Designing a minibinder against a mitochondrial translocase subunit

A protein surface that mixes exposed hydrocarbon with charged groups poses a chemical problem: a partner must cover the nonpolar side chains without stripping water from charges that it cannot pair. The mitochondrial import inner membrane translocase subunit from Absidia presents such a site, largely helical, with aliphatic and aromatic residues lying among acidic and basic ones. The binding described here is predicted by computation, structures and outcomes alike, and nothing has been measured.

The target sequence, which may be one domain of the protein, is: MSQQPQFSENDQRELAQFLEAENAKARIQQTVHTLTDSCWDKCIAKVNNKMDRSEEACLSNCVERFLDTSLFIVKRLEDMRGSGM

The starting design, a three-helix minibinder of 93 residues, is: GIKFDLDKNKDVKERLLEILDILKEALEELEEIKDEMDKEEYNEAKETILIRFGIVLAILIAIVEHSDDEDDEEIEEEIQDNLKVFEENEKSL

Predicted starting complex, target first:
Amino acid sequence: MSQQPQFSENDQRELAQFLEAENAKARIQQTVHTLTDSCWDKCIAKVNNKMDRSEEACLSNCVERFLDTSLFIVKRLEDMRGSGM
Amino acid sequence: GIKFDLDKNKDVKERLLEILDILKEALEELEEIKDEMDKEEYNEAKETILIRFGIVLAILIAIVEHSDDEDDEEIEEEIQDNLKVFEENEKSL
Repeated sequence: MSQQPQFSENDQRELAQFLEAENAKARIQQTVHTLTDSCWDKCIAKVNNKMDRSEEACLSNCVERFLDTSLFIVKRLEDMRGSGM
Repeated sequence: GIKFDLDKNKDVKERLLEILDILKEALEELEEIKDEMDKEEYNEAKETILIRFGIVLAILIAIVEHSDDEDDEEIEEEIQDNLKVFEENEKSL
């Protein structure tokens, strides 16, 4: 009497691919949350109903520091398009 | 080419919306060359852009939520549109 085969190799591949996609989404959400909290903690000393312009500027400047990596990525994307123009 | 041209004298909410537009353009350009990239390279680039998109959007939302400016209705519509963009790109990873 033979036993049923285990999880097929195709099923294992599909599960691994699903888990990789879920891990990527989790990393994005966790990183966004962590960096957003970092900016908030740096700029907001006291929780009020209304944010003043200094706090707004601080938050904006904090976020803008993360964009330097995005500028590098954008330049790479332009080089990859092969336009060379 | 895509270039961040940030005017520090602009209103903060307008600056953040402009950044979101630039990041949306980067996502569109990435999708145009997707088939010319290694899959891991594509995923890394997309994840990097989406992280920045998410952070900018979260901060914009926080600023609007702590604002008494009743004229923010148009900005709230932009926020909803950008949330949809973020969610659609996150699903397609």

Each round applies substitutions to the best design so far, called the reference. Target residues are labelled as such, and all others belong to the binder.

1. The first variant is Leu6Tyr/Leu23Tyr/Glu36Ala/Glu90Ala. Leu6 lies against target Glu64, Leu23 grazes target Ser70, Glu36 has no steady partner, and Glu90 in helix 3 meets target Lys25 and hydrogen-bonds to target Gln29. The variant ranks far worse. Tyr23 gains a hydrogen bond to target Ser70, but Tyr6 disengages and Ala90 keeps only the lysine contact. Both the lost glutamate bond and the added aromatic bulk may contribute.

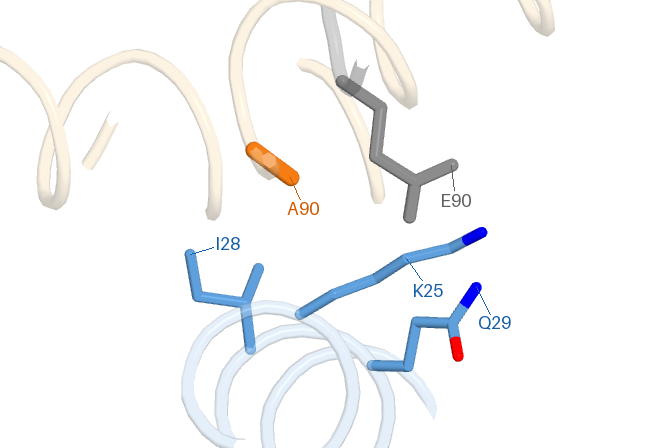
Glu90Ala beside target Lys25, Ile28 and Gln29, with the old side chain gray, the new one orange and target residues blue. Only one of the repeated predictions is pictured each time, with dashes for its possible hydrogen bonds; the discussion ignores those that don't recur across predictions.

2. Phe4Tyr/Val12Ala/Leu30Phe/Glu41Phe alters scattered contacts: Phe4 with target Leu67 and Leu71, Val12 with target Glu56 and Ser60, Leu30 with target Leu77, and the Glu41 salt bridge to target Arg76. Predicted binding is essentially unchanged. Each new residue retains an old partner, with Phe41 now resting against the arginine, which suggests that this salt bridge is dispensable.

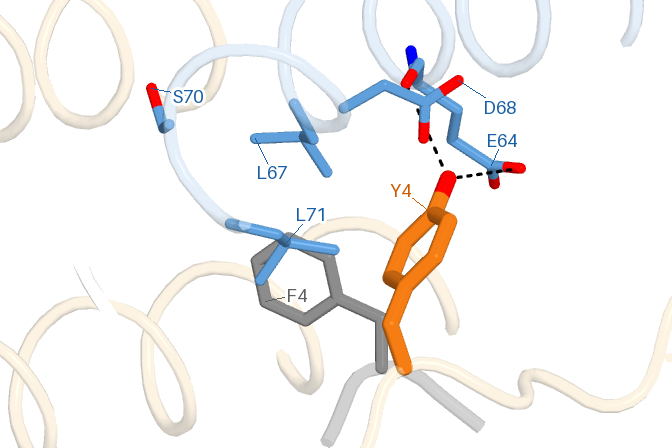
Phe4Tyr among target Glu64, Leu67, Asp68, Ser70 and Leu71.

3. Phe4Tyr/Glu90Asn revisits the loop phenylalanine on target Leu67 and Leu71 and the glutamate beside target Lys25 and Gln29. The predicted effect is negative. Tyr4 keeps both leucines, whereas the shorter, neutral Asn90 loses the hydrogen bond and hardly reaches the target. Since Phe4Tyr is part of the tolerated set in round 2, Glu90Asn is the likelier cause.

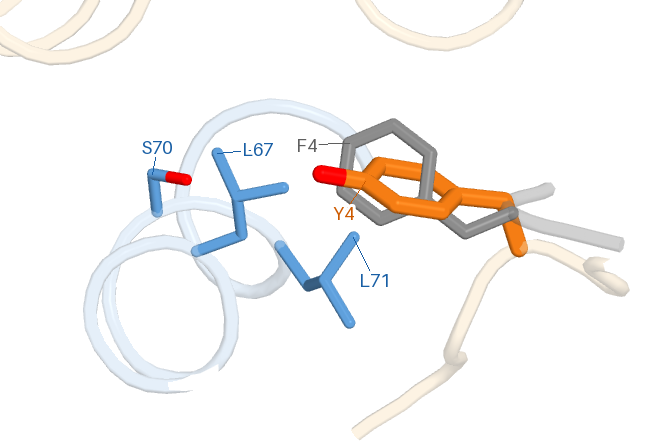
Phe4Tyr with target Leu67, Ser70 and Leu71.

4. Asp11Ile/Leu23Phe/Ile55Ser/Ile59Leu reaches the middle of helix 2, where Ile55 sits among target Val32, Leu35, Val63 and Phe66, and Ile59 covers target Leu59 and Val63. Asp11 and Leu23 only skim target Arg53 and Ser70, respectively. Predicted binding is much weaker, and no reliable bound arrangement emerges. A small polar serine in nonpolar surroundings is a plausible cause, although it is not tested alone.

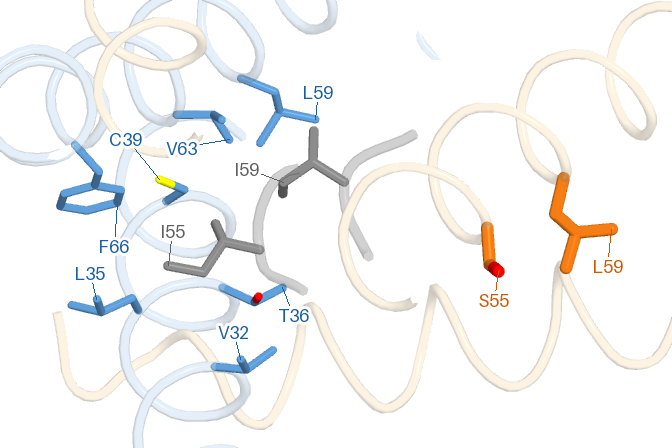
Ile55Ser/Ile59Leu, overlaid on the reference pose, with target Val32, Leu35, Leu59, Val63 and Phe66.

5. In Gly1Asn/Thr48Ile/Ala58Glu/Ile59Arg, the terminal glycine being replaced lies just within reach of target Glu78. Along helix 2, Thr48 contacts target Ile73, Ala58 target Thr36, and Ile59 target Leu59 and Val63. The set is computed to be highly unfavorable. The binder cannot be placed with confidence, probably because charges at positions 58 and 59 would have to shed water against a largely nonpolar surface.

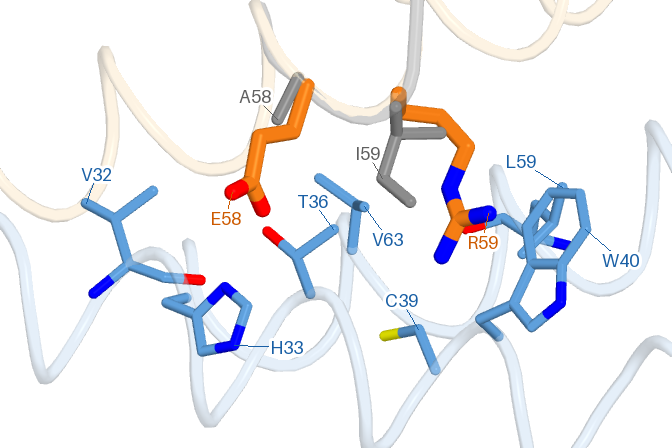
Ala58Glu/Ile59Arg, overlaid on the reference pose, with target Thr36, Trp40, Leu59 and Val63.

6. Ile2Asn/Ile59Tyr/Ala62Trp/Ile63Val changes the same Ile59, together with Ile2 beside target Val74 and Glu78, Ala62 against target Trp40, and Ile63 against target Met51 and Glu56. The combination is predicted to be severely damaging. With no dependable complex to inspect, one can only infer that two large rings, a helical turn apart, crowd a close-fitting surface.

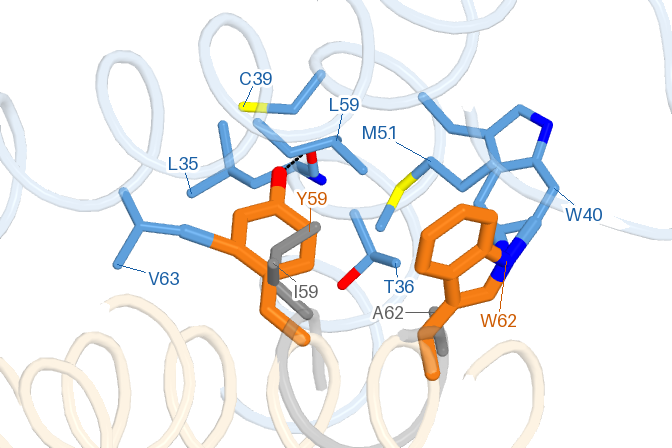
Ile59Tyr/Ala62Trp near target Trp40, Met51, Leu59 and Val63.

7. Glu41Val/Val56Leu removes the salt bridge to target Arg76 and lengthens a helix 2 side chain that touches target Val63. This design ranks worse. Val41 makes no lasting contact, while Leu56 reaches target Leu67 as well as target Val63. Round 2 tolerates loss of the bridge, so the cost may come from crowding by Leu56 or from abandoning the arginine altogether.

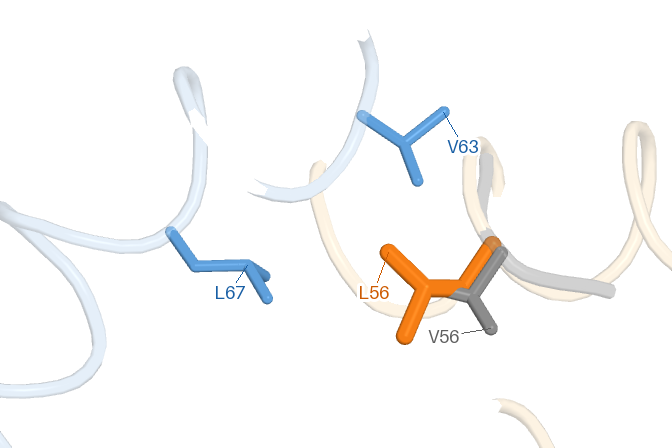
Val56Leu beside target Val63 and Leu67.

8. Glu47Ala/Leu50Val/Ile63Leu/Asp68Glu spans helix 2 and the following loop. Glu47 pairs with target Arg27 and joins Leu50 on target Ile28, Ile63 meets target Met51 and Glu56, and Asp68 brushes target Lys50. The predicted effect is strongly negative, and the binding geometry is uncertain. Losing a salt bridge while trimming the cover over target Ile28 could explain this, but the substitutions cannot be separated.

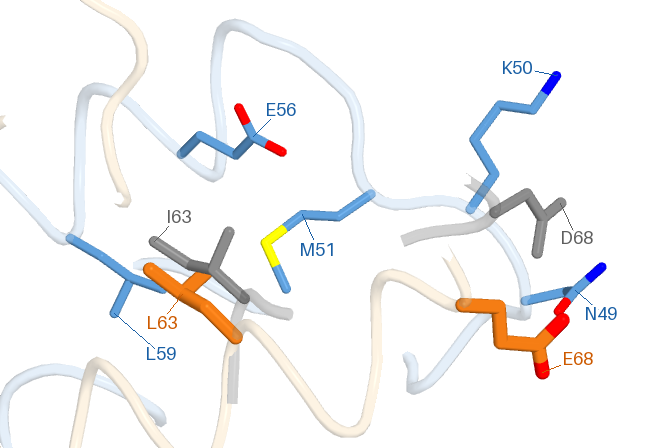
Ile63Leu/Asp68Glu with target Asn49, Lys50, Met51, Glu56 and Leu59.

9. Phe4Leu/Phe86Gln removes two rings, the first on target Leu67 and Leu71, the second reaching from helix 3 to target Ile28. The pair is predicted to be tolerated, with no real gain. Leu4 retains target Leu71, and Gln86 has no steady partner, so neither ring appears essential. Glu90 also loses its hydrogen bond, which cautions against attributing rounds 1 and 3 to that bond alone.

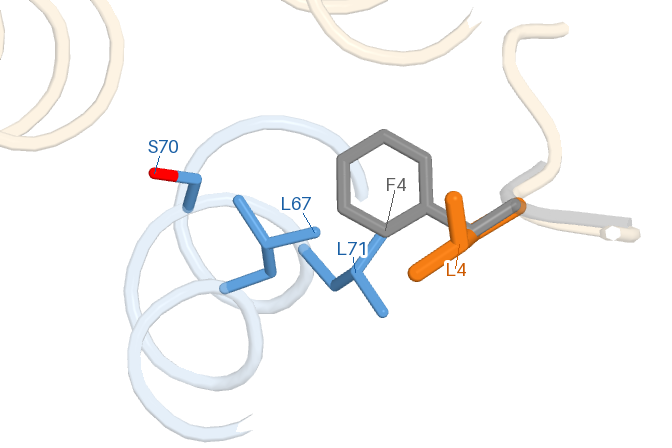
Phe4Leu near target Leu67, Ser70 and Leu71.

10. The next set is Ala26Met/Arg52Met/Ile55Phe/Ile63Val. Ala26 scarcely reaches target Val74, while Arg52 lies along target Leu67 and Ser70 and hydrogen-bonds to target Thr69 and the target Phe66 backbone. Ile55 occupies the patch around target Leu35, and Ile63 touches target Met51 and Glu56. The design ranks better and becomes the reference. Phe55 contacts target Leu35, Thr36, Cys39, Val63 and Phe66, and Met26 reaches target Ile73, Val74 and Leu77. Met52 keeps target Leu67 and Ser70, and the binder's Val63 keeps target Glu56. Fuller nonpolar packing and removal of an interfacial charge plausibly outweigh the lost hydrogen bonds, though no single substitution can be credited.

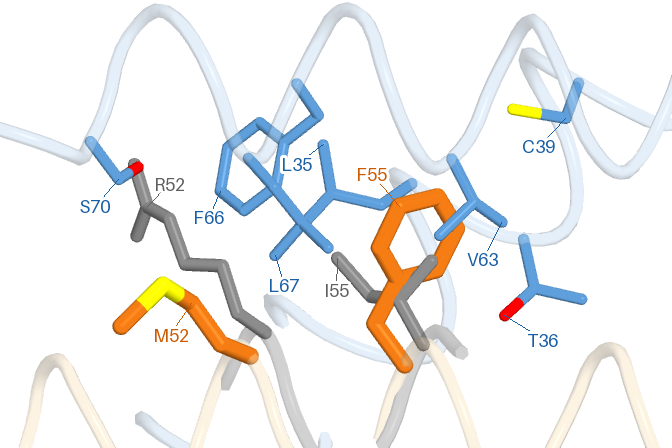
Arg52Met/Ile55Phe with target Leu35, Thr36, Cys39, Val63, Phe66, Leu67 and Ser70.

11. Gly54Gln/Phe55Arg replaces the new ring on target Leu35 and Phe66, along with the adjacent glycine, which lightly touches target Val32. Predicted binding becomes far weaker, with no well-defined complex. Arginine would bring a charge into the hydrophobic patch, and glutamine may need room that is unavailable between the helices.

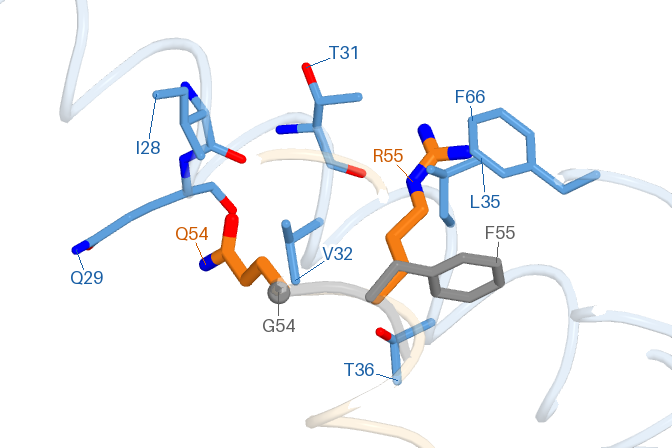
Gly54Gln/Phe55Arg, overlaid on the reference pose, with target Val32, Leu35, Thr36 and Phe66.

12. Val12Arg/Ile19Asn puts polar groups on helix 1, where Val12 touches target Glu56 and Ser60 and Ile19 touches target Leu67. The variant ranks about level with the reference and is not retained. Arg12 lies against target Glu56 and Ala57 without forming a salt bridge, and Asn19 stays on the leucine. These positions may remain accessible enough to water to accept polarity.

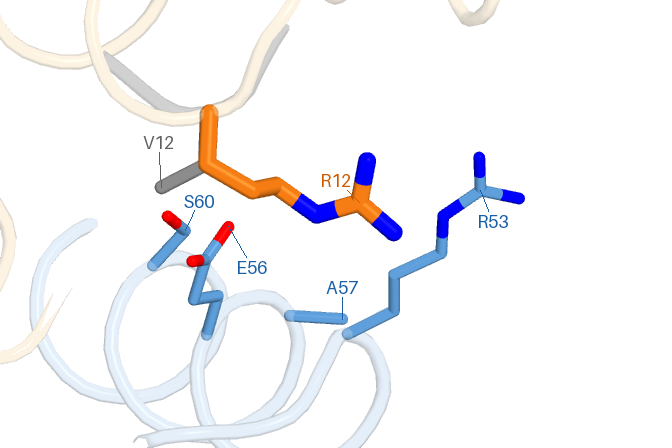
Val12Arg near target Arg53, Glu56, Ala57 and Ser60.

13. Arg15Gln/Ile33Glu also falls on helix 1. Arg15 hydrogen-bonds to target Ser60 and pairs with target Glu64, while Ile33 rests on target Met80 and Arg81. The predicted effect is positive, and both substitutions pass into the reference. Gln15 preserves the hydrogen bond, Lys8 now forms a salt bridge with target Glu64, and Glu33 leaves the interface. Lys8 may compensate for the arginine, but the contacts do not clearly explain the gain.

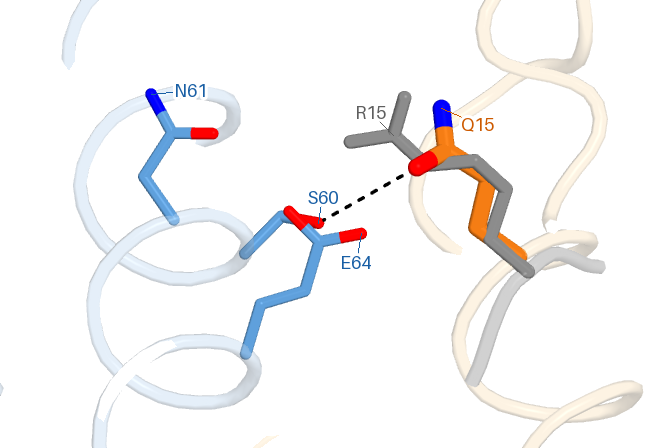
Arg15Gln beside target Ser60, Asn61 and Glu64.

14. Lys8Arg/Met26Phe/Glu33Asp/Phe86Ile changes that bridging lysine and the ring on target Ile28, as well as Met26 and Glu33, neither of which now has a steady target contact. The set is computed to be unfavorable. Arg8 keeps the bridge, Asp33 grazes target Arg81, and neither Phe26 nor Ile86 engages the target. Because round 9 tolerates losing the Phe86 contact, indirect losses, such as that between the binder's Val63 and target Met51, may matter more.

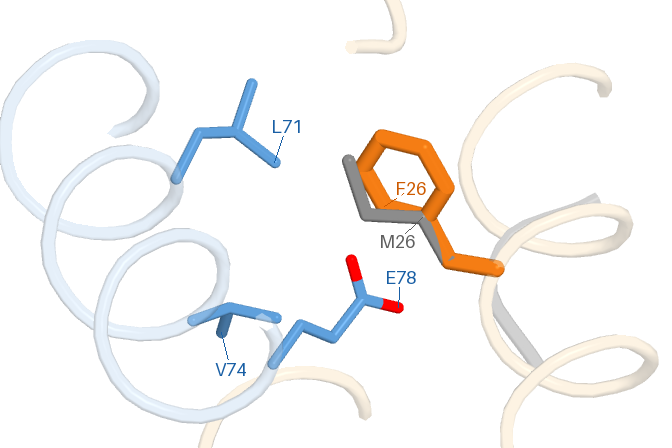
Met26Phe with target Leu71, Val74 and Glu78.

15. Gly1Asn/Lys8Pro/Val12Leu/Asp72Asn mainly affects the amino-terminal region. The Gly1 backbone and the Lys8 side chain both engage target Glu64, Val12 touches target Glu56 and Ser60, and Asp72 has no stable partner. The predicted effect is neutral, so the reference stands. The binder shifts, Pro8 meets target Ala57 and Leu12 adds target Leu59, while neither asparagine makes steady contact. New packing may offset the lost polar interactions.

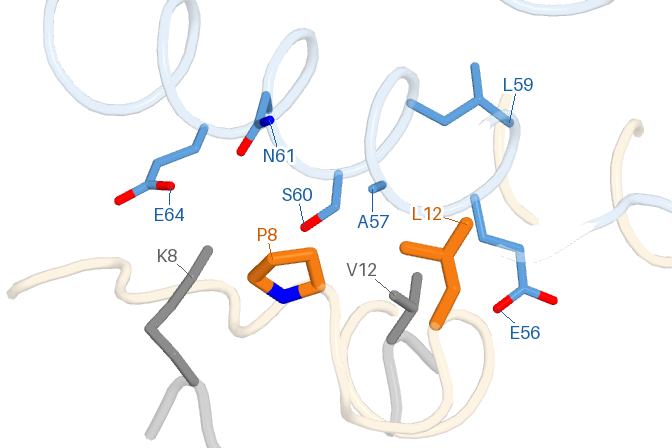
Lys8Pro/Val12Leu near target Glu56, Ala57, Leu59, Ser60 and Glu64.

16. Lys3Ala/Leu16Phe/Leu30Trp/Glu90Arg replaces Lys3, marginally touching target Asp68; Leu16, on target Val63; Leu30, now without a partner; and Glu90, beside target Lys25 and Gln29. Predicted binding is weaker. Packing nevertheless expands, with Phe16 adding target Leu59 and Ser60 and Trp30 reaching target Val74 and Glu78. Arg90 gives up the hydrogen bond and brings positive charge near target Lys25, which may outweigh those additions.

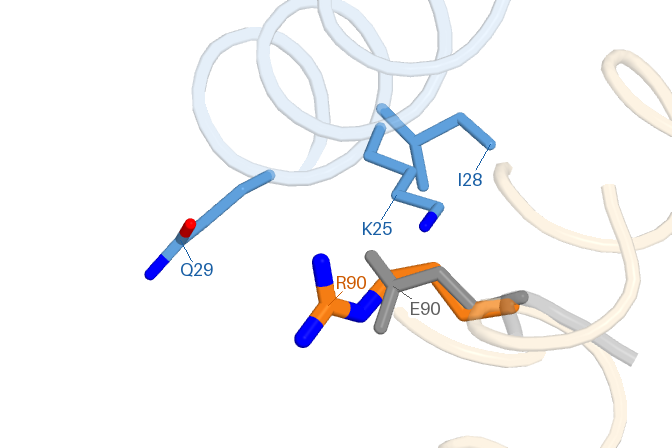
Glu90Arg beside target Lys25, Ile28 and Gln29.

17. Leu16Ile/Gly54Ser moves the branch point of the side chain on target Val63 and enlarges the glycine that skims target Val32. The design ranks far worse and has no trustworthy bound orientation. Together with round 11, this suggests that position 54 has little room for a side chain, although neither round isolates it.

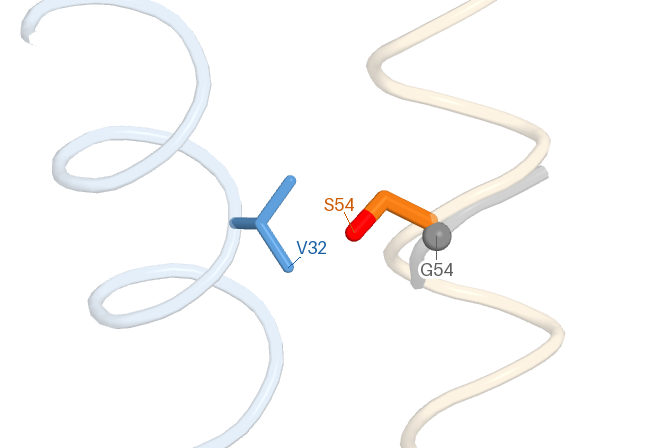
Gly54Ser next to target Val32.

The best design overall comes from round 13 and ranks better than the start, carrying Arg15Gln/Ala26Met/Ile33Glu/Arg52Met/Ile55Phe/Ile63Val. Its interface is predicted with confidence, and its sequence is: GIKFDLDKNKDVKEQLLEILDILKEMLEELEEEKDEMDKEEYNEAKETILIMFGFVLAILIAVVEHSDDEDDEEIEEEIQDNLKVFEENEKSL

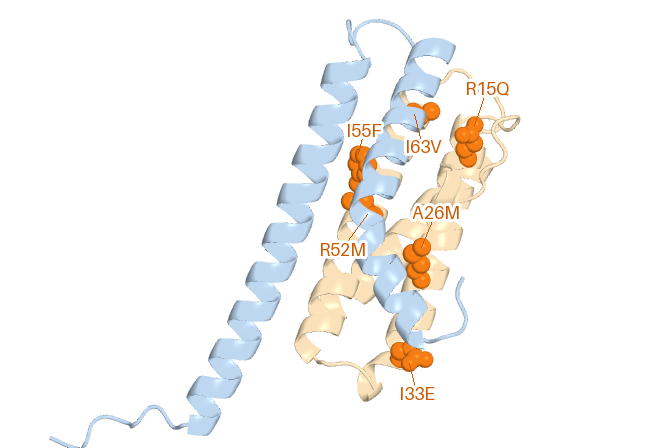
The final complex, with the target pale blue, the binder pale orange and side chains that differ from the start as orange spheres.

The predictions favor a binder that lays the nonpolar face of helix 2 against this target. At its centre, an aromatic Phe55 and an aliphatic Ile59 cover the patch formed by target Leu35, Thr36, Cys39, Leu59, Val63 and Phe66. Hydrophobic Leu50 and Ile51 cover target Ile28, and an uncharged Met52 meets target Leu67. Small residues appear preferable at positions 54 and 62, while His66 rests on target Trp40 and makes a backbone hydrogen bond to target Met51.

Around this core, the favored design places polar partners: Glu47 for target Arg27, Gln15 for target Ser60, and Glu90 for target Lys25 and Gln29. Every set that replaces Glu90 ranks worse, whereas positions 4, 12 and 19 accept different side chains. The combinations to avoid are those that put polar or charged groups at positions 55, 58 and 59, enlarge Gly54, place large rings at 59 and 62, or shorten Glu47 and Leu50. All these preferences are inferred from substitutions made together, and additional contacts alone do not ensure stronger predicted binding.